The target is a polymerase nucleotidyl transferase domain-containing protein from Desulfuromonadales.

Target sequence: MPLSAGDRALALELKERLAGLGELVEFRVFGPRLRGDEARDMDVWAVFATVDGTLQMQVDAACIAVGFENGVTLCPLISSQNEASSPDAPPIVQKIRSEGVQI

Starting binder sequence: DELEELRDWVRRRRGEIANPELARELSAVVEDAVERDASLEEVAEQLDALMERFRDAPLPPTDFAFVQYIEQYVHYARR

This is the structural model for those sequences.
Amino acid sequence: MPLSAGDRALALELKERLAGLGELVEFRVFGPRLRGDEARDMDVWAVFATVDGTLQMQVDAACIAVGFENGVTLCPLISSQNEASSPDAPPIVQKIRSEGVQI
Amino acid sequence: DELEELRDWVRRRRGEIANPELARELSAVVEDAVERDASLEEVAEQLDALMERFRDAPLPPTDFAFVQYIEQYVHYARR
């Protein structure tokens, strides 16, 4: 199912915030919001050129801030570009690339 | 089957987990789940309990990410 206009706008706001933290290569929404399930959470997947512990902390903080402002729990999953493109990528990453909505 | 796919991926990549106790316990959860044909809901509960036991452990970001990949897949596969 496609994202609602409100969910897409929220996802875009988060994407812009995350793009300020590093070289953001790909950003997708996945999980229950795509299936029309009633959920307080929005799951997002963000692919950066490189990932380290500082970036992880910054993404977590950004998701908390944007989520607070919008009354939504934003649940980030981040991957490096190398991990996202790996033939042995985590099963969840493979599902997100095939079924997630690119923002 | 989603549990078998997850089990196989964990088997291939568990060497990347820095905390040896986490590696052993995480593998046990996934292996036992396949052996028992556990529901994904049961697996999610076991992962929550596991991470509660590691709440105060200083896990490196890569260990946390590894568990996060597994948790998200289990939640995704549930529906």

All structures and binding outcomes here come from computed models of the complex, and none is measured.

## Mutant 1: W9K/R13K

Problem: In the binder's first helix, Trp9 lies against target Pro90 and Pro91, and Arg13 forms a salt bridge with target Glu83. Both hydrogen-bond to the backbone of target Asp88. What does W9K/R13K do?

Solution: Predicted binding is greatly reduced, and the model finds no reliable placement for the binder. Lysine keeps arginine's charge but offers neither its forked hydrogen-bonding group nor tryptophan's flat ring. Either loss could be responsible.

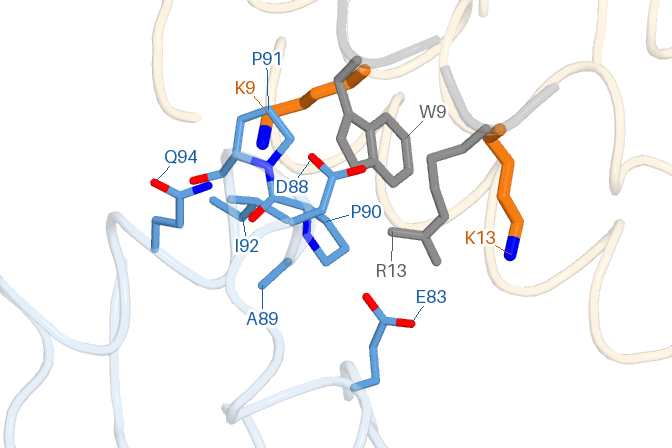
W9K/R13K laid onto the parent's pose near target Glu83, Asp88, Pro90 and Pro91, with old side chains gray, new ones orange and target residues blue. The close-ups each come from a single predicted structure, whose polar contacts are dashed; the text counts only contacts that most of the models share.

## Mutant 2: R13L/Y69L

Problem: Tyr69, in the binder's fourth helix, nestles among target Leu77, Pro90, Ile92 and Val93 and hydrogen-bonds to target Ser79 and the Ile78 backbone. How does R13L/Y69L fare, replacing it along with the Arg13 that pairs with target Glu83?

Solution: It ranks far worse, with no dependable binding mode. Leucine can form neither a salt bridge nor side-chain hydrogen bonds, so both sites probably suffer, though their shares cannot be separated.

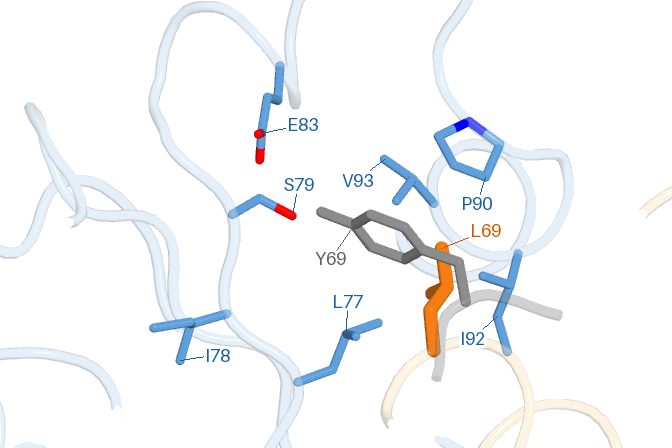
Y69L beside target Leu77, Ile78, Ser79 and Ile92.

## Mutant 3: Y69W

Problem: The binder's Tyr69 combines nonpolar contacts with hydrogen bonds to the target's Ile78 backbone and Ser79. What happens with the larger aromatic ring of Y69W?

Solution: The predicted effect is negative. Trp69 touches target Glu83, Pro90 and Ile92, but loses Leu77, Val93 and the hydrogen bonds. The site seems to favor tyrosine's shape and hydroxyl over sheer ring area.

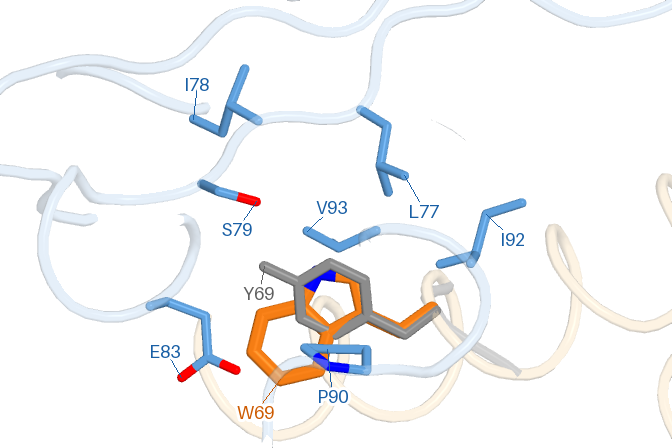
Y69W among target Leu77, Ser79, Glu83, Pro90 and Ile92.

## Mutant 4: Y69M/Y73H

Problem: One helical turn beyond Tyr69 and its pocket around target Leu77, the binder's Tyr73 rests against target Pro91, Ile92 and Lys95. How does Y69M/Y73H compare with the parent sequence?

Solution: It ranks much worse, and the binder shifts. Met69 reaches only target Glu83 and Pro90. His73 keeps Pro91 and Ile92 and hydrogen-bonds to the Ile92 backbone, but leaves Lys95. The binder's Gln68 also lets go of target Pro76 and Leu77, suggesting that the helix has lost its hold on that strand.

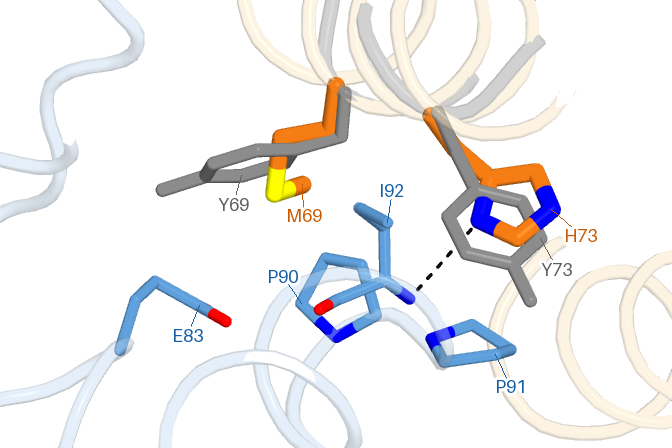
Y69M/Y73H near target Glu83, Pro90, Pro91 and Ile92, with the old binder laid onto the new pose.

## Mutant 5: P61A

Problem: Pro61, in the binder's fourth helix, only grazes target Gly53. What follows from P61A?

Solution: Predicted binding is essentially unchanged, and the parent sequence stays. Ala61 makes the same faint contact. Proline's rigid ring appears dispensable, while alanine is probably too small to add anything.

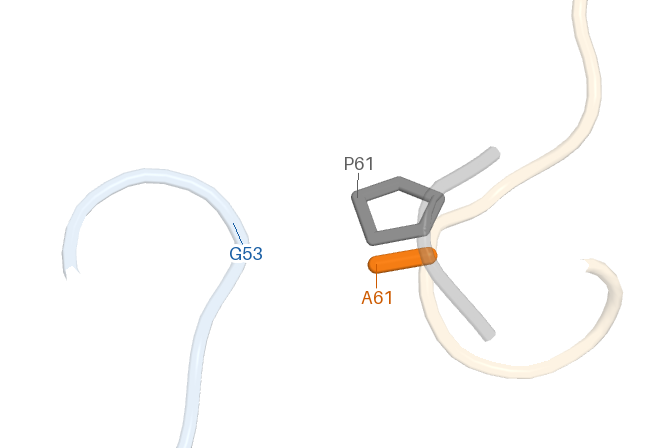
P61A opposite target Gly53.

## Mutant 6: Y69A

Problem: The binder's Tyr69 spans from target Pro90 and Ile92 to the strand carrying Leu77 and Ser79. What is the effect of trimming it to a methyl group with Y69A?

Solution: Predicted binding is sharply reduced, and no trustworthy complex emerges. This lone edit marks Tyr69 as a likely anchor, since alanine can neither fill its space nor supply its hydrogen bonds.

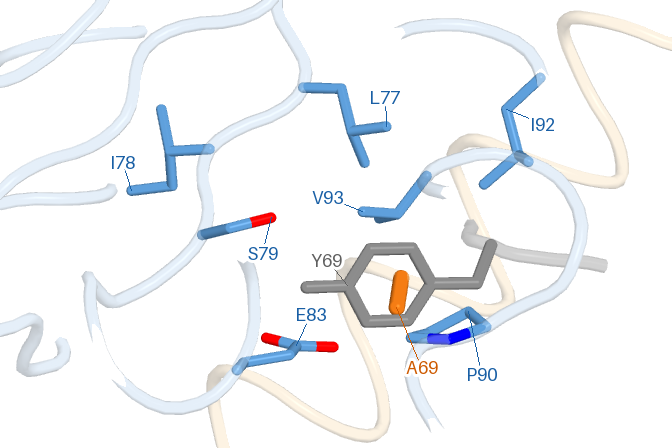
Y69A facing target Leu77, Ser79, Pro90 and Ile92.

## Mutant 7: Q68A/Y73M

Problem: The binder's Gln68 hydrogen-bonds to the backbone of target Pro76 and touches Leu77, while its Tyr73 meets target Pro91, Ile92 and Lys95. Where does Q68A/Y73M rank?

Solution: It ranks far worse. Ala68 loses the hydrogen bond and merely brushes Leu77, and Met73 keeps Pro91 and Ile92 but not Lys95. The binder's Tyr69 and Gln72 also lose target Ile92. One edit or both may unsettle the helix's fit.

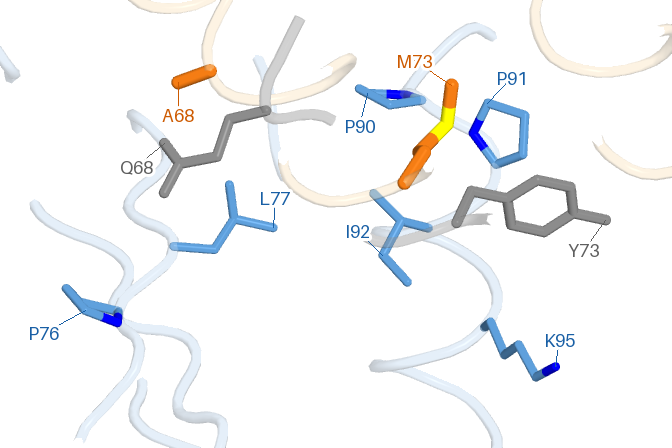
Q68A/Y73M with target Pro76, Leu77, Pro91, Ile92 and Lys95.

## Mutant 8: W9N

Problem: The binder's Trp9 covers target Pro90 and Pro91 and hydrogen-bonds to the Asp88 backbone. Asparagine is also a hydrogen-bond donor, so what does W9N do?

Solution: The predicted effect is strongly negative, leaving the binder's position uncertain. Aromatic faces stack well on proline rings, and asparagine probably lacks both that surface and the reach to the backbone.

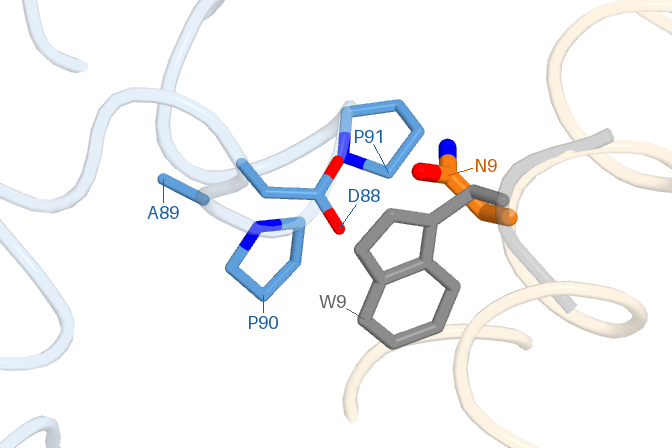
W9N laid onto the parent's pose beside target Asp88, Pro90 and Pro91.

## Mutant 9: R13Y/Y76F

Problem: The binder's Arg13 engages target Glu83 and Asp88. Its Tyr76, in the fourth helix, lies along target Ile92, Lys95 and Glu99 and hydrogen-bonds to Glu99. How does R13Y/Y76F fare?

Solution: It ranks much worse and yields no convincing docked structure. Each edit removes a partner for a target glutamate, a positive charge in one case and a hydroxyl in the other. The cost of losing the hydroxyl alone remains unknown.

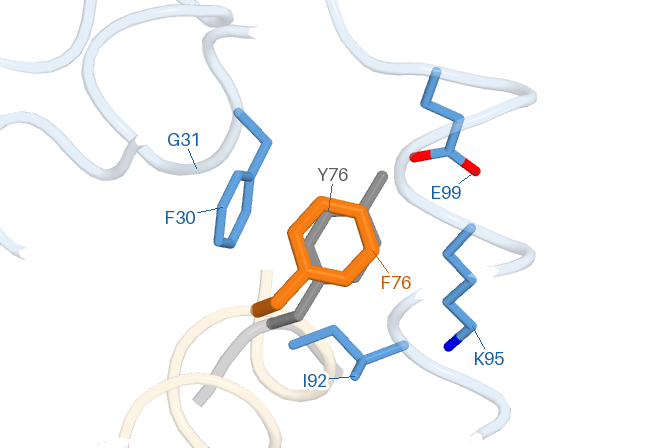
Y76F near target Ile92, Lys95 and Glu99.

## Mutant 10: R13K/Y69Q

Problem: The binder's Arg13 pairs with target Glu83, and its Tyr69 bonds to target Ile78 and Ser79. R13K/Y69Q retains a charge at the first site and a polar tip at the second, so how does it compare?

Solution: Predicted binding is heavily reduced, without a credible pose. Glutamine probably cannot reproduce the ring's fit among the target's nonpolar residues. Other Tyr69 edits are costly alone, so this says little about Lys13.

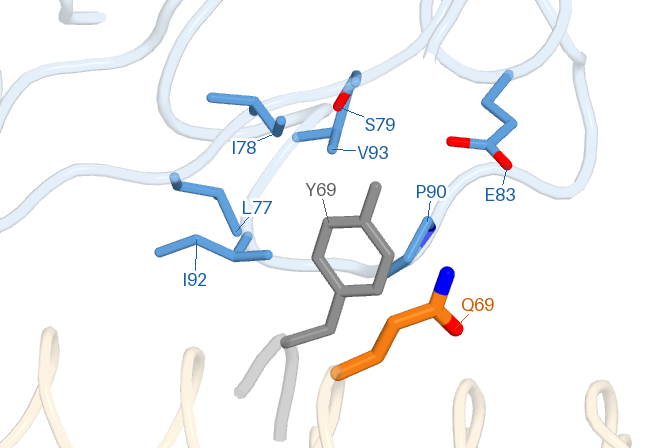
Y69Q beside target Leu77, Ile78, Ser79 and Val93.

## Mutant 11: W9I

Problem: The binder's Trp9 provides nonpolar cover for target Pro90 and Pro91, plus a hydrogen bond to the Asp88 backbone. What comes of the purely hydrophobic replacement W9I?

Solution: The mutant ranks far worse, and the model cannot place it with confidence. Together with the lysine and asparagine results, this suggests that the loop favors a broad ring and a hydrogen-bond donor in one side chain.

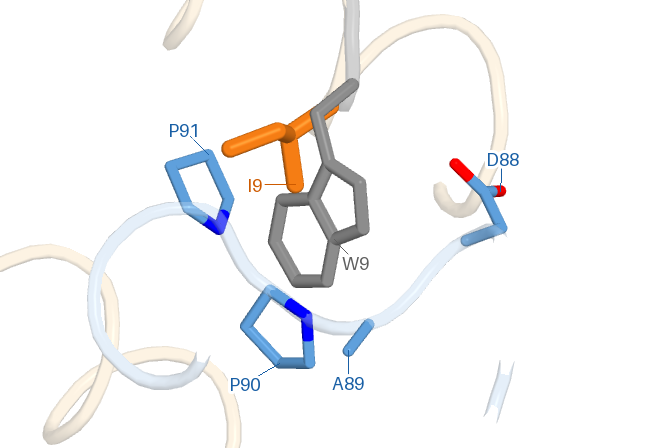
W9I laid onto the parent's pose by target Asp88, Pro90 and Pro91.

## Mutant 12: R13Y/Q68W

Problem: The binder's Arg13 bonds to target Glu83 and Asp88, and its Gln68 to the target Pro76 backbone beside Leu77. What happens when R13Y/Q68W makes both aromatic?

Solution: Predicted binding is greatly reduced, with no well-defined complex. Tyrosine gives up the salt bridge, and tryptophan may be too bulky for glutamine's place against the strand. Neither edit is tested separately.

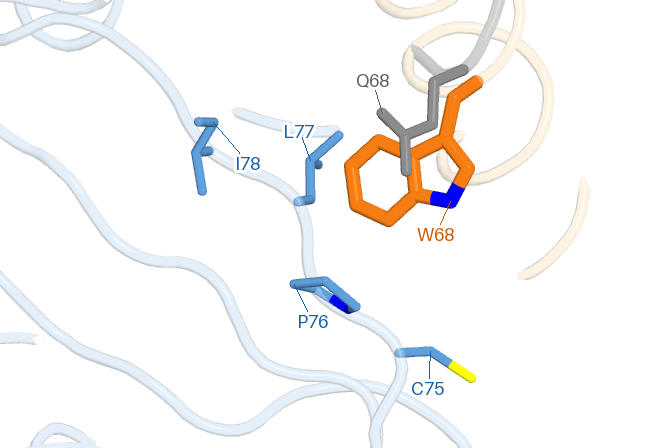
Q68W laid onto the parent's pose next to target Pro76 and Leu77.

## Mutant 13: E5R/Y69V

Problem: Glu5, in the binder's first helix, touches target Pro91, while its Tyr69 reaches target Leu77 through Ser79. What does E5R/Y69V do?

Solution: The predicted effect is strongly negative, and the binding mode is unresolved. Valine is short and has no hydroxyl, which could explain the result by itself. The effect of reversing the charge at position 5 stays unclear.

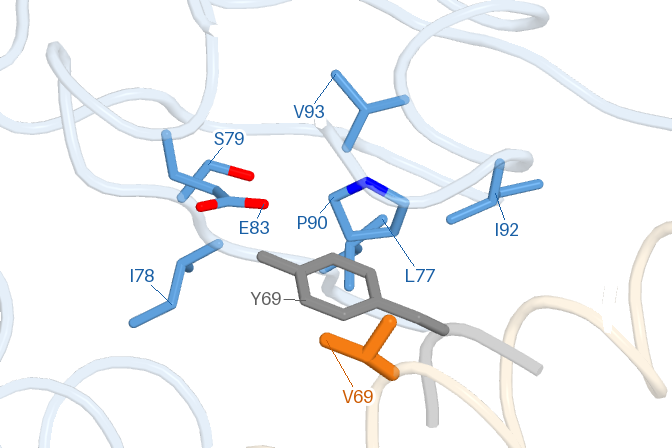
Y69V facing target Leu77, Ile78, Ser79 and Pro90.

## Mutant 14: P61F

Problem: The binder's Pro61 has just a glancing contact with target Gly53. How does P61F, which puts a large ring there, rank?

Solution: It ranks better and becomes the parent sequence. Phe61 settles against target Val51, Asp52, Gly53 and Gln56. Glycine's lack of a side chain likely leaves room for the ring to cover surface that proline and alanine miss. The gain comes even though the binder's Arg79 now approaches the like-charged target Arg35.

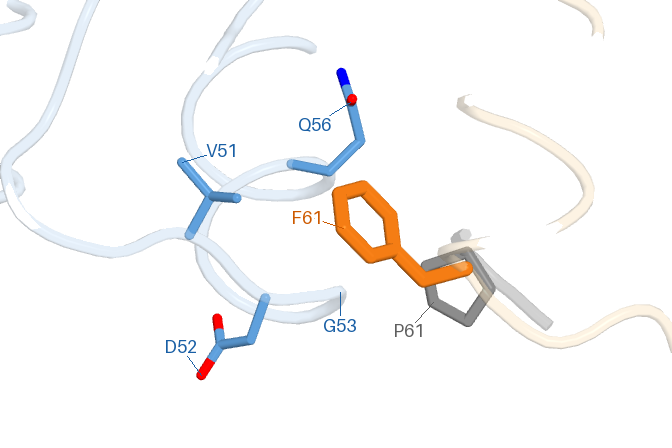
P61F against target Val51, Asp52, Gly53 and Gln56.

## Mutant 15: E5T/A65L

Problem: The binder's Glu5 leans on target Pro91, and its Ala65, a turn beyond Phe61, has no lasting contact with the target. What does E5T/A65L do to the new parent?

Solution: Predicted binding is improved, and both edits are carried forward. Thr5 keeps the Pro91 contact, and Leu65 lightly touches target Leu77 and Ile78. The binder's Tyr76 gains target Phe30, while its Gln72 loses target Ile92. These small shifts do not clearly explain the gain, and neither edit can be credited alone.

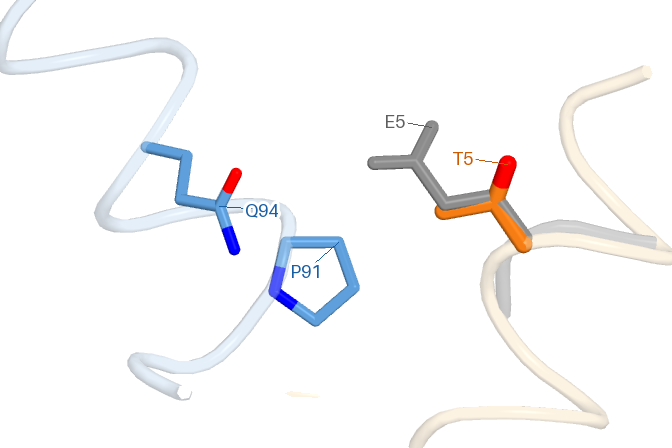
E5T near target Pro91 and Gln94.

## Mutant 16: Y69T

Problem: The binder's Tyr69 still fills its nonpolar pocket and bonds to target Ile78 and Ser79. Threonine also carries a hydroxyl, so how does Y69T fare in this parent?

Solution: It ranks far worse. Thr69 touches only target Pro90, and the hydrogen bonds are gone. The hydroxyl apparently needs tyrosine's long, rigid ring to deliver it to the strand.

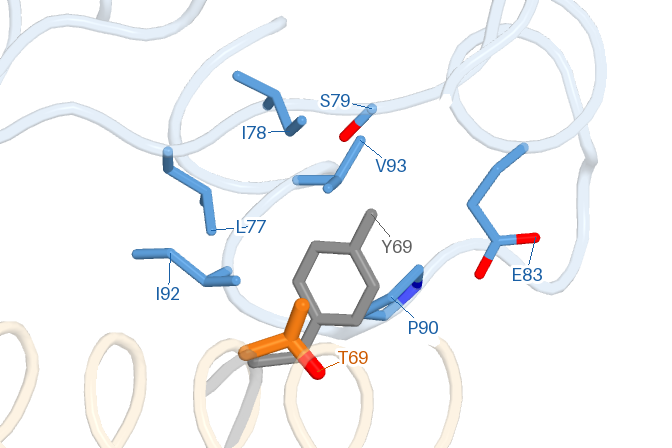
Y69T with target Leu77, Ile78, Ser79 and Pro90.

## Mutant 17: A38Q/Y73F

Problem: Ala38 sits in a binder loop with no persistent target contact, and the binder's Tyr73 lies against target Pro91, Ile92 and Lys95. What is the effect of A38Q/Y73F?

Solution: Predicted binding is about the same, so neither edit is kept. Gln38 stays out of the interface, and Phe73 preserves tyrosine's contacts. A new salt bridge from the binder's Glu2 to target Lys95 brings no evident net benefit.

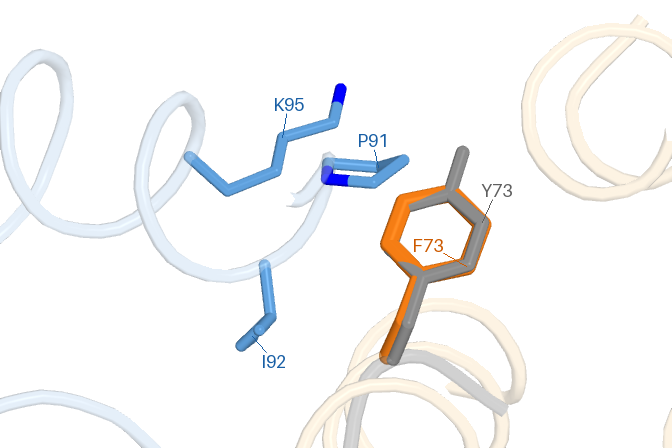
Y73F beside target Pro91, Ile92 and Lys95.

## Mutant 18: Y73F

Problem: What does Y73F do alone, removing just the hydroxyl from the binder ring that meets target Pro91, Ile92 and Lys95?

Solution: The predicted effect is neutral, and the parent sequence stands. Phe73 holds the same contacts, and the binder's Glu2 again pairs with target Lys95. Tyr73 makes no hydrogen bond to the target, so its ring is probably what matters.

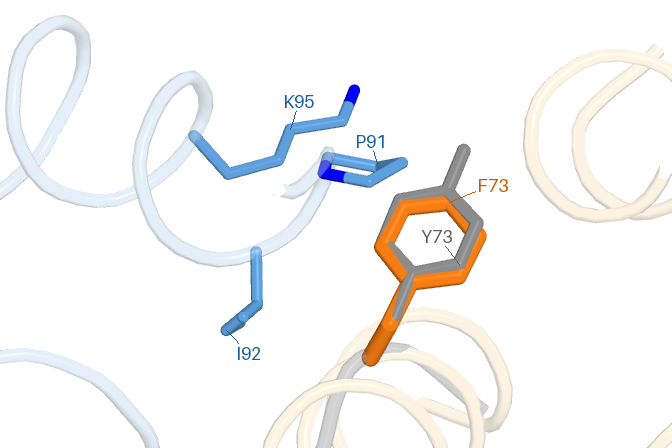
Y73F on its own, with target Pro91, Ile92 and Lys95.

## What the target favors

The best design is mutant 15, which carries E5T/P61F/A65L. It has a confidently modelled interface and ranks far better than the starting binder.

Final sequence: DELETLRDWVRRRRGEIANPELARELSAVVEDAVERDASLEEVAEQLDALMERFRDAPLPFTDFLFVQYIEQYVHYARR

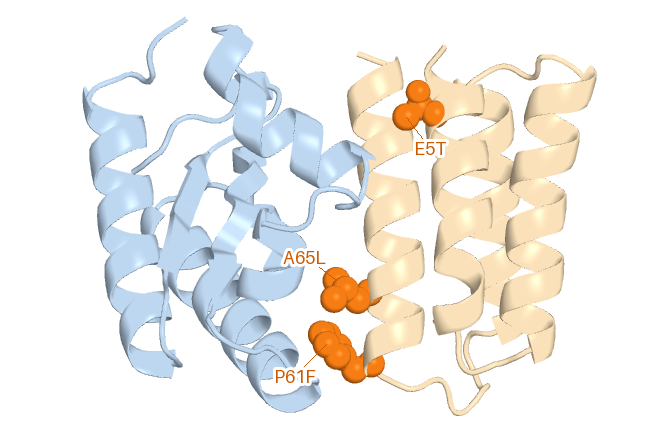
The whole final complex, with the target pale blue, the binder pale orange and side chains that differ from the start as orange spheres.

The predictions favor two aromatic anchors on the binder: Trp9 over the target's Asp88 to Pro91 loop, and Tyr69 between that region and the Leu77 to Ser79 strand. Each combines a nonpolar ring with hydrogen bonding, and every replacement tried ranks worse.

Around them, the modelled interface uses the binder's Arg12 and Arg13 to pair with target Asp88 and Glu83, Gln68 to bond to the target Pro76 backbone, and Tyr76 to bond to target Glu99. Keeping these is prudent, although none is changed alone. Binder position 73 accepts either tyrosine or phenylalanine.

The predicted gains lie at the edges, with phenylalanine at binder position 61 covering the patch around target Gly53, and with Thr5 and Leu65 taken together. Above all, the predictions favor adding contact there while avoiding side chains at binder positions 9 and 69 that keep only the size, the nonpolar character or the polar group of the original.